Biochemist: Which surface of this structural protein does the binder cover?

Structural biologist: One face of its N-terminal helix, along with neighboring strands and loops: a largely nonpolar patch with charged edges.

Biochemist: The target sequence is MARFDNAIALAKRLIKKNGQVVTLRGFSGTPAPDPNKPWKPGPNVPQDQPIEAVFLDYEQKYIDGELVRMGDQRVFMPADGLTVAPEVEGVILRGTETWKIVNVKPLAPNGQQIMYEIQVRQ

The starting design, a 76-residue minibinder, is NHHNTPEEQQEELKQEVQRLGTAAFKALILIFKLFDELEANKKDDKLSKKIKSQIDKLFDEIDSLEDQLEETYAQM

Structural biologist: Its first helix lays Phe25, Leu28 and Phe32 on that patch, while its second runs alongside the target's helix. All structures and outcomes here are computational predictions, evaluated at the interface, rather than measurements. Each variant is compared with the reference, the best design so far.

Biochemist: What does tryptophan in place of the binder's Thr22 do?

Structural biologist: It scores far below the reference. Threonine only grazes the target, while the indole rests on the target's Val54 and Leu56. However, binder Gln18 loses its hydrogen bonds to target Asn18, so the bulky ring may disturb the surrounding fit.

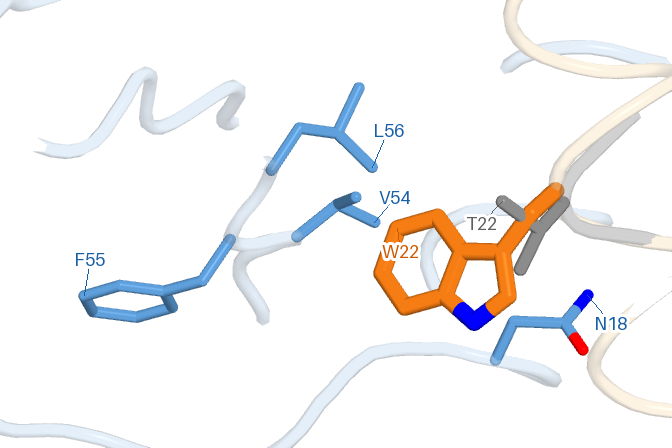
Tryptophan in place of Thr22 near target Asn18, Val54 and Leu56, with the old side chain gray, the new one orange and target residues blue. These views use one predicted model apiece and draw its polar contacts as dashes; the description keeps to bonds found in a majority of the models.

Biochemist: And leucine in place of Phe59, with valine in place of Tyr73?

Structural biologist: Predicted affinity is lower. Leucine scarcely reaches the target, where phenylalanine lay against its Arg3 and Ala7, and valine cannot make tyrosine's hydrogen bond to target Lys17. Either loss could be responsible.

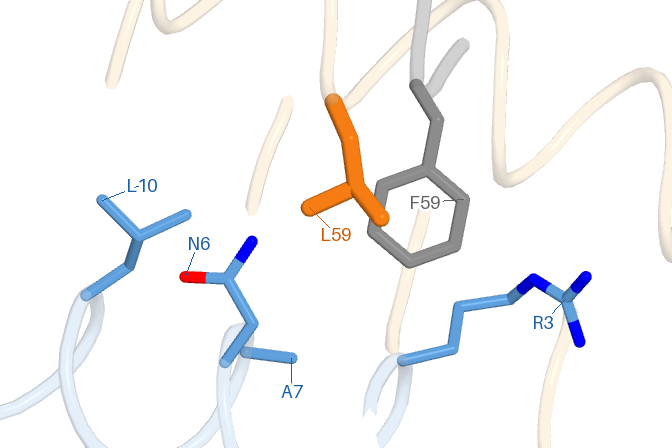
Leucine in place of Phe59, with target Arg3, Asn6, Ala7 and Leu10.

Biochemist: Lysine in place of Leu28, plus histidine in place of Glu66?

Structural biologist: The calculation strongly disfavors the pair and finds no reliable binding arrangement. Leu28 sat on the target's Ala7, Leu10 and Ala11, and Glu66 paired with its Arg13. Burying a charge and breaking a salt bridge could both be costly.

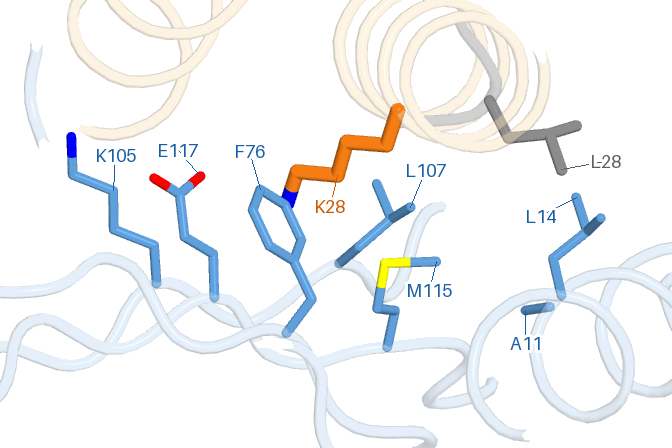
Lysine in place of Leu28, with target residues including Ala11, Leu14 and Phe76.

Biochemist: What about asparagine in place of Phe25?

Structural biologist: That is predicted to destabilize the complex severely, leaving its geometry uncertain. The ring covered the target's Ala11, Leu14, Ile15, Val54, Leu56 and Phe76. A small polar amide presumably cannot fill that hydrophobic hollow.

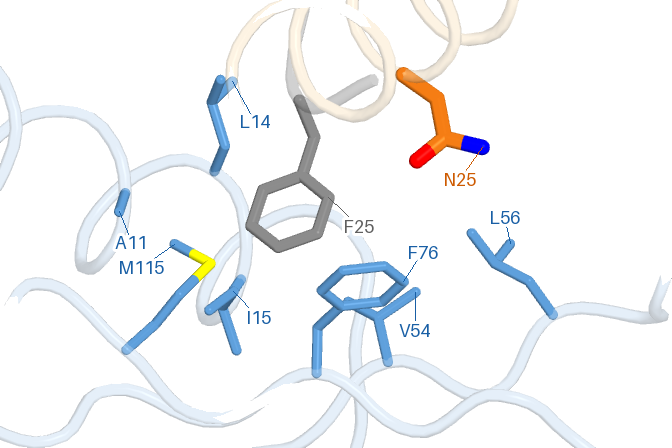
Asparagine in place of Phe25, with target residues including Ile15, Val54 and Phe76.

Biochemist: Alanine in place of Val17?

Structural biologist: It scores level with the reference. Both side chains merely brush target Asn18. Binder Gln18 drops a hydrogen bond to that residue at no evident cost.

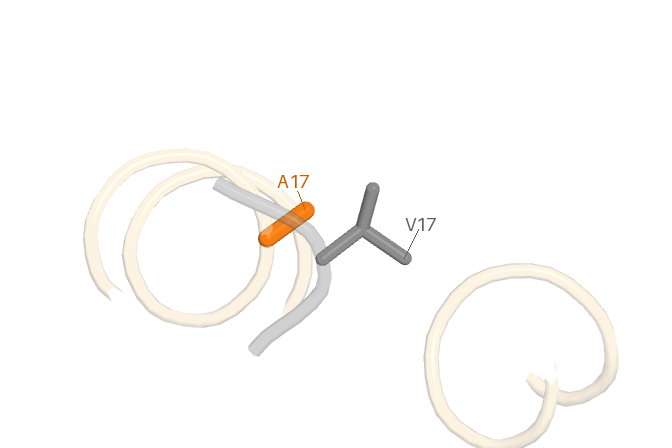
Alanine in place of Val17, with no target residue close enough to be drawn.

Biochemist: Isoleucine in place of Ala24, together with lysine in place of Glu66?

Structural biologist: Predicted affinity is much lower, and the binder's placement becomes unreliable. Isoleucine may crowd target Leu14, which alanine just skimmed, and lysine may repel target Arg13, glutamate's former partner. The effects cannot be separated.

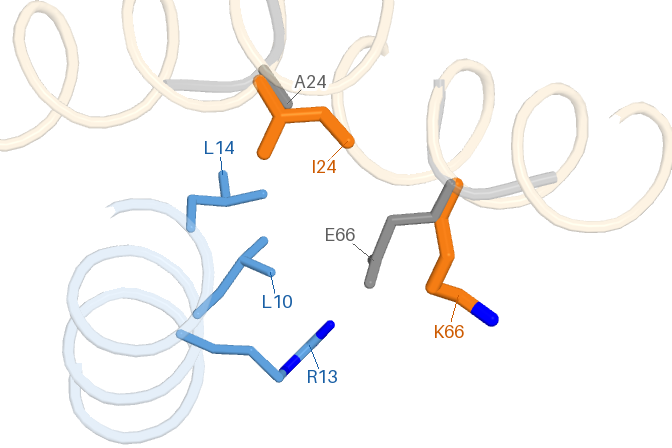
Isoleucine in place of Ala24 and lysine in place of Glu66, overlaid on the earlier pose near target Leu10, Arg13 and Leu14.

Biochemist: Tyrosine in place of Leu28, with leucine in place of Phe59?

Structural biologist: This variant falls far below the reference, with no trustworthy model of the complex. Both original residues touched target Ala7. Tyrosine may be too large for leucine's spot, though the ring lost at binder position 59 could also matter.

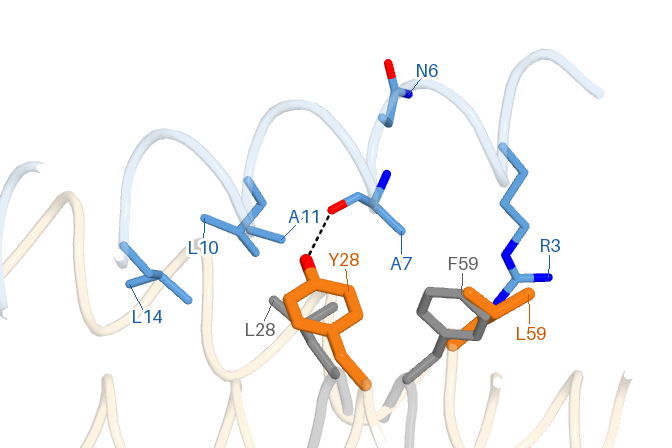
Tyrosine in place of Leu28 and leucine in place of Phe59, near target Ala7, Leu10 and Ala11.

Biochemist: Methionine in place of both Gln18 and Phe35?

Structural biologist: The calculation favors this variant, and it becomes the reference. Met18 lies against target Asn18, with a backbone hydrogen bond where glutamine made its own polar contacts, and Met35 takes over the ring's contact with target Phe4. Binder Glu66 loses its salt bridge. These contacts don't explain the gain, and neither swap can be credited alone.

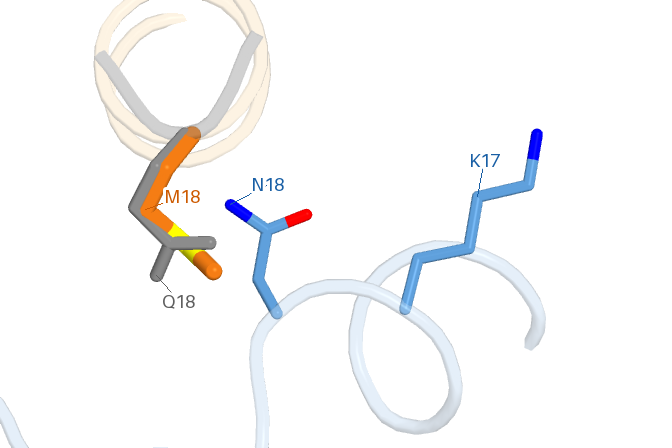
Methionine in place of Gln18, beside target Lys17 and Asn18.

Biochemist: Isoleucine in place of Phe25, and glutamate in place of Lys33?

Structural biologist: Together they are predicted to destabilize the complex greatly. Of the ring's partners on the target, isoleucine keeps only Val54 and Phe76. Glutamate makes no lasting contact, whereas lysine touched target Leu107 and paired with target Glu117. Both losses may contribute.

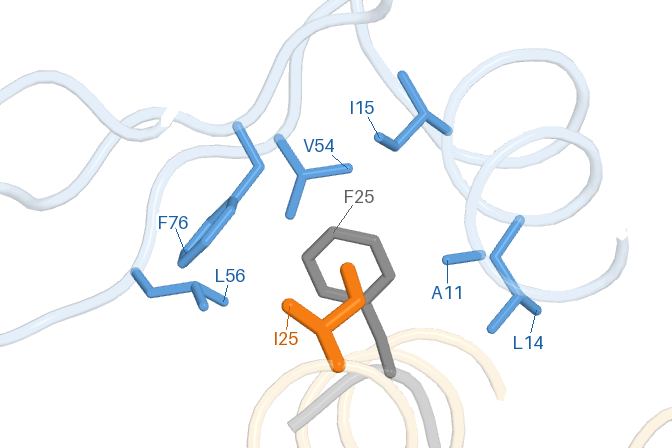
Isoleucine in place of Phe25, with target residues including Val54, Leu56 and Phe76.

Biochemist: Isoleucine in place of Lys52?

Structural biologist: It scores far below the reference. Lysine had no stable contact, and isoleucine only grazes target Arg3, so local contacts offer little explanation. Farther away, binder Met18 leaves target Asn18 and binder Phe25 leaves target Ala11.

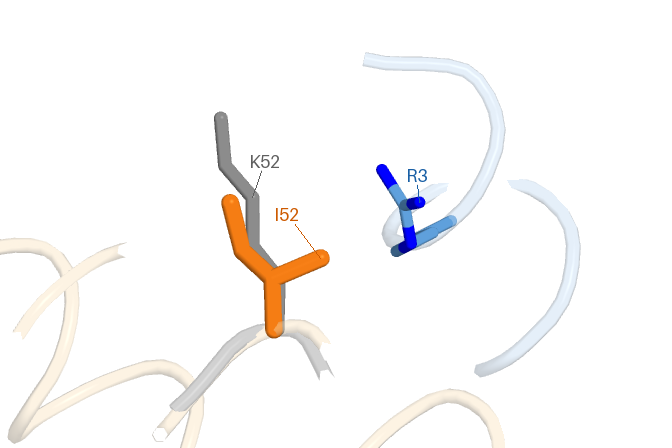
Isoleucine in place of Lys52 near target Arg3, with the old binder overlaid on the new pose.

Biochemist: Phenylalanine in place of Leu28?

Structural biologist: Predicted affinity drops sharply. The ring gives up the target's Ala7 and reaches its Leu14 and Met115, while binder Met18 and Phe25 lose contacts. Extra bulk seems to unseat other parts of the helix.

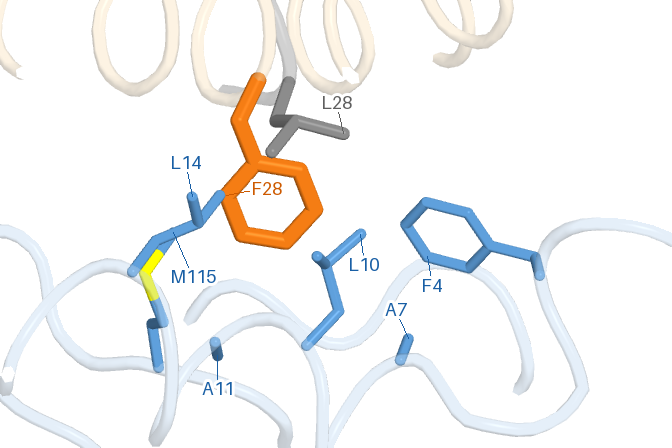
Phenylalanine in place of Leu28, with target residues including Ala7, Leu14 and Met115.

Biochemist: Arginine in place of Lys26, plus glutamine in place of Phe32?

Structural biologist: That combination is heavily disfavored by the calculation, and the binder shifts. Lysine rested on target Leu56; arginine pairs with target Glu59 but sits near the like-charged target Arg74. Glutamine hydrogen-bonds to the target's backbone at Pro106 and Ala108, abandoning the ring's hydrophobic contacts, including target Phe4, Ala11 and Ile114. Either change could hurt.

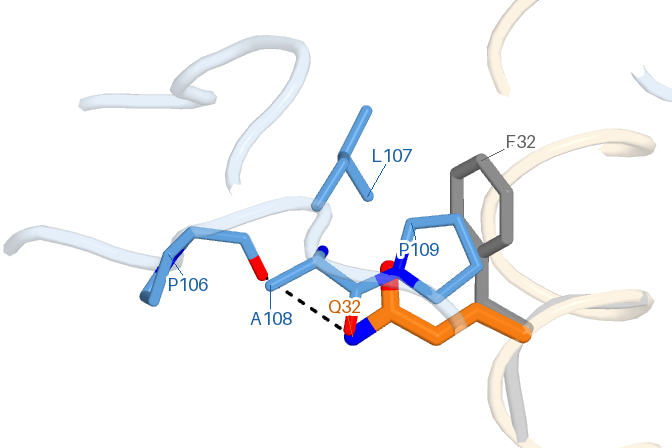
Glutamine in place of Phe32 near target Pro106, Leu107 and Ala108, with the old binder overlaid on the new pose.

Biochemist: Aspartate in place of Leu28?

Structural biologist: It is predicted to destabilize the complex substantially. Aspartate retains only target Leu10, the binder moves, and its Lys33 parts from target Glu117. A carboxylate probably pays dearly for shedding water on this nonpolar surface.

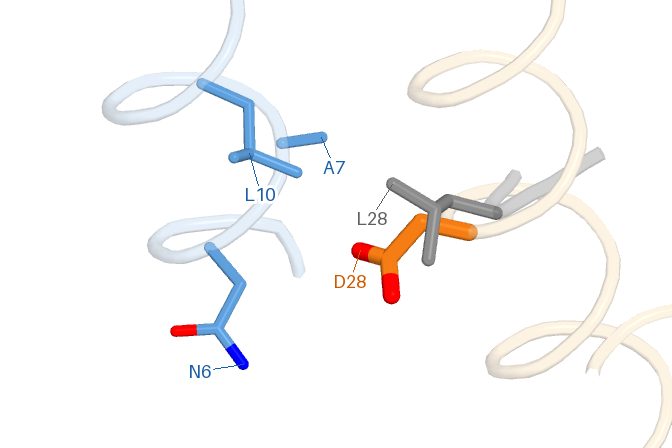
Aspartate in place of Leu28 near target Asn6, Ala7 and Leu10, with the old binder overlaid on the new pose.

Biochemist: Alanine in place of Leu28, with glutamate in place of Asp56?

Structural biologist: The pair scores far below the reference. Glutamate preserves the salt bridge to target Arg3, whereas alanine hardly reaches the target's Ala7 and Ala11. Lost leucine packing is the likelier cause, though that swap isn't isolated.

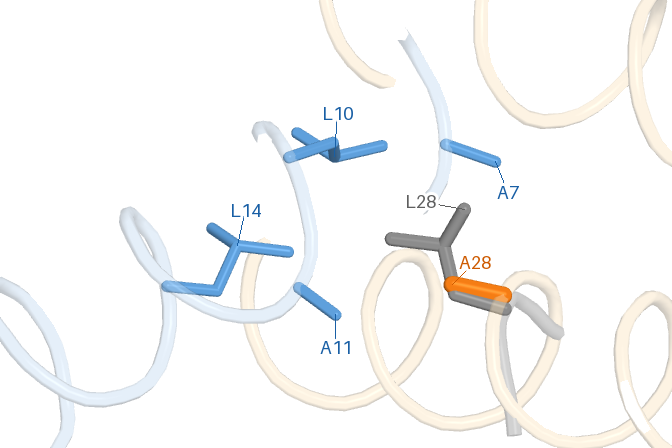
Alanine in place of Leu28, with target Ala7, Leu10, Ala11 and Leu14.

Biochemist: Alanine in place of Ser48?

Structural biologist: Predicted affinity is essentially unchanged, and the reference stays. Neither side chain engages the target consistently.

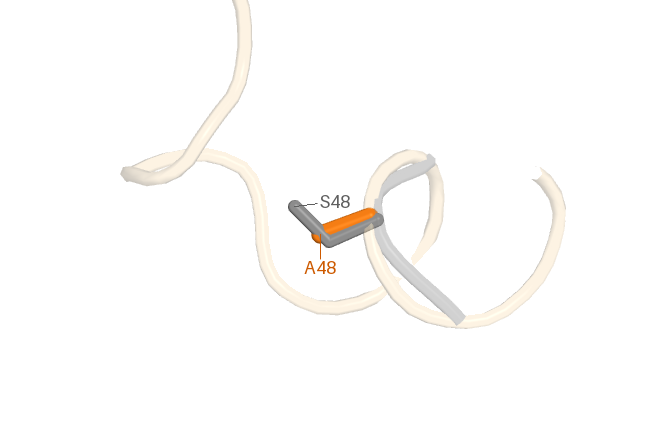
Alanine in place of Ser48, with no target residue near enough to be drawn.

Biochemist: Arginine in place of Ile62?

Structural biologist: The calculation strongly disfavors it and cannot place the binder with confidence. Isoleucine only skimmed target Leu10, but a long, charged side chain may fit poorly beside that nonpolar residue.

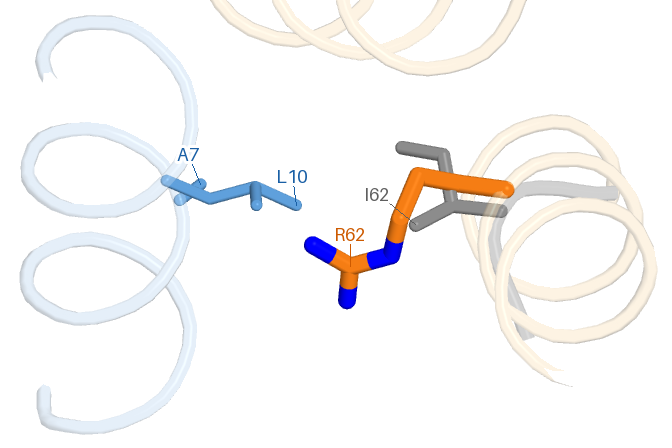
Arginine in place of Ile62, overlaid on the earlier pose near target Ala7 and Leu10.

Biochemist: Aspartate in place of Lys26?

Structural biologist: It scores above the reference and replaces it. Aspartate trades lysine's contact with target Leu56 for a salt bridge to target Arg74, which plausibly outweighs the like charge of nearby target Glu59. The binder also resettles: its Met18 moves from the target's Asn18 to Leu56 and Asp57, and its Ala24 meets target Leu14.

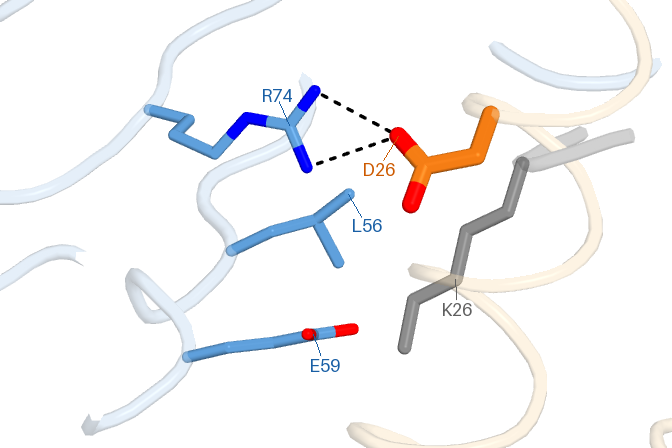
Aspartate in place of Lys26, with target Leu56, Glu59 and Arg74.

Biochemist: Which design is best overall?

Structural biologist: The one carrying Met18, Asp26 and Met35. It scores far above the start, with a confidently predicted interface. Its sequence is NHHNTPEEQQEELKQEVMRLGTAAFDALILIFKLMDELEANKKDDKLSKKIKSQIDKLFDEIDSLEDQLEETYAQM

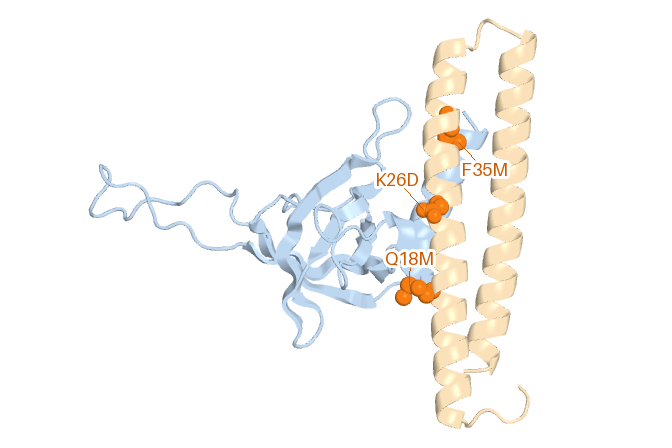
The final complex, with the target pale blue, the binder pale orange and side chains that differ from the start as orange spheres.

Biochemist: So what does this target want from a binder?

Structural biologist: The predictions favor a well-fitted hydrophobic center. Binder Phe25 covers the target's Ile15, Val54 and Phe76, and Leu28 sits on its Leu10 and Ala11, where larger and charged replacements score poorly even alone. Binder Phe32, Phe59 and Ile62 extend that nonpolar surface, and the methionines at 18 and 35 are favored as a pair.

Around the edge, the best model sets acidic side chains against basic target residues: binder Asp26 with Arg74, Asp56 with Arg3, Glu66 with Arg13 and Glu70 with Lys17. Only the first is supported by a single swap.

Binder positions 17 and 48 tolerate alanine. The calculations argue against shrinking Phe25, putting charge at 28 or 62, adding a bulky ring at 22 or 28, and placing isoleucine at 52.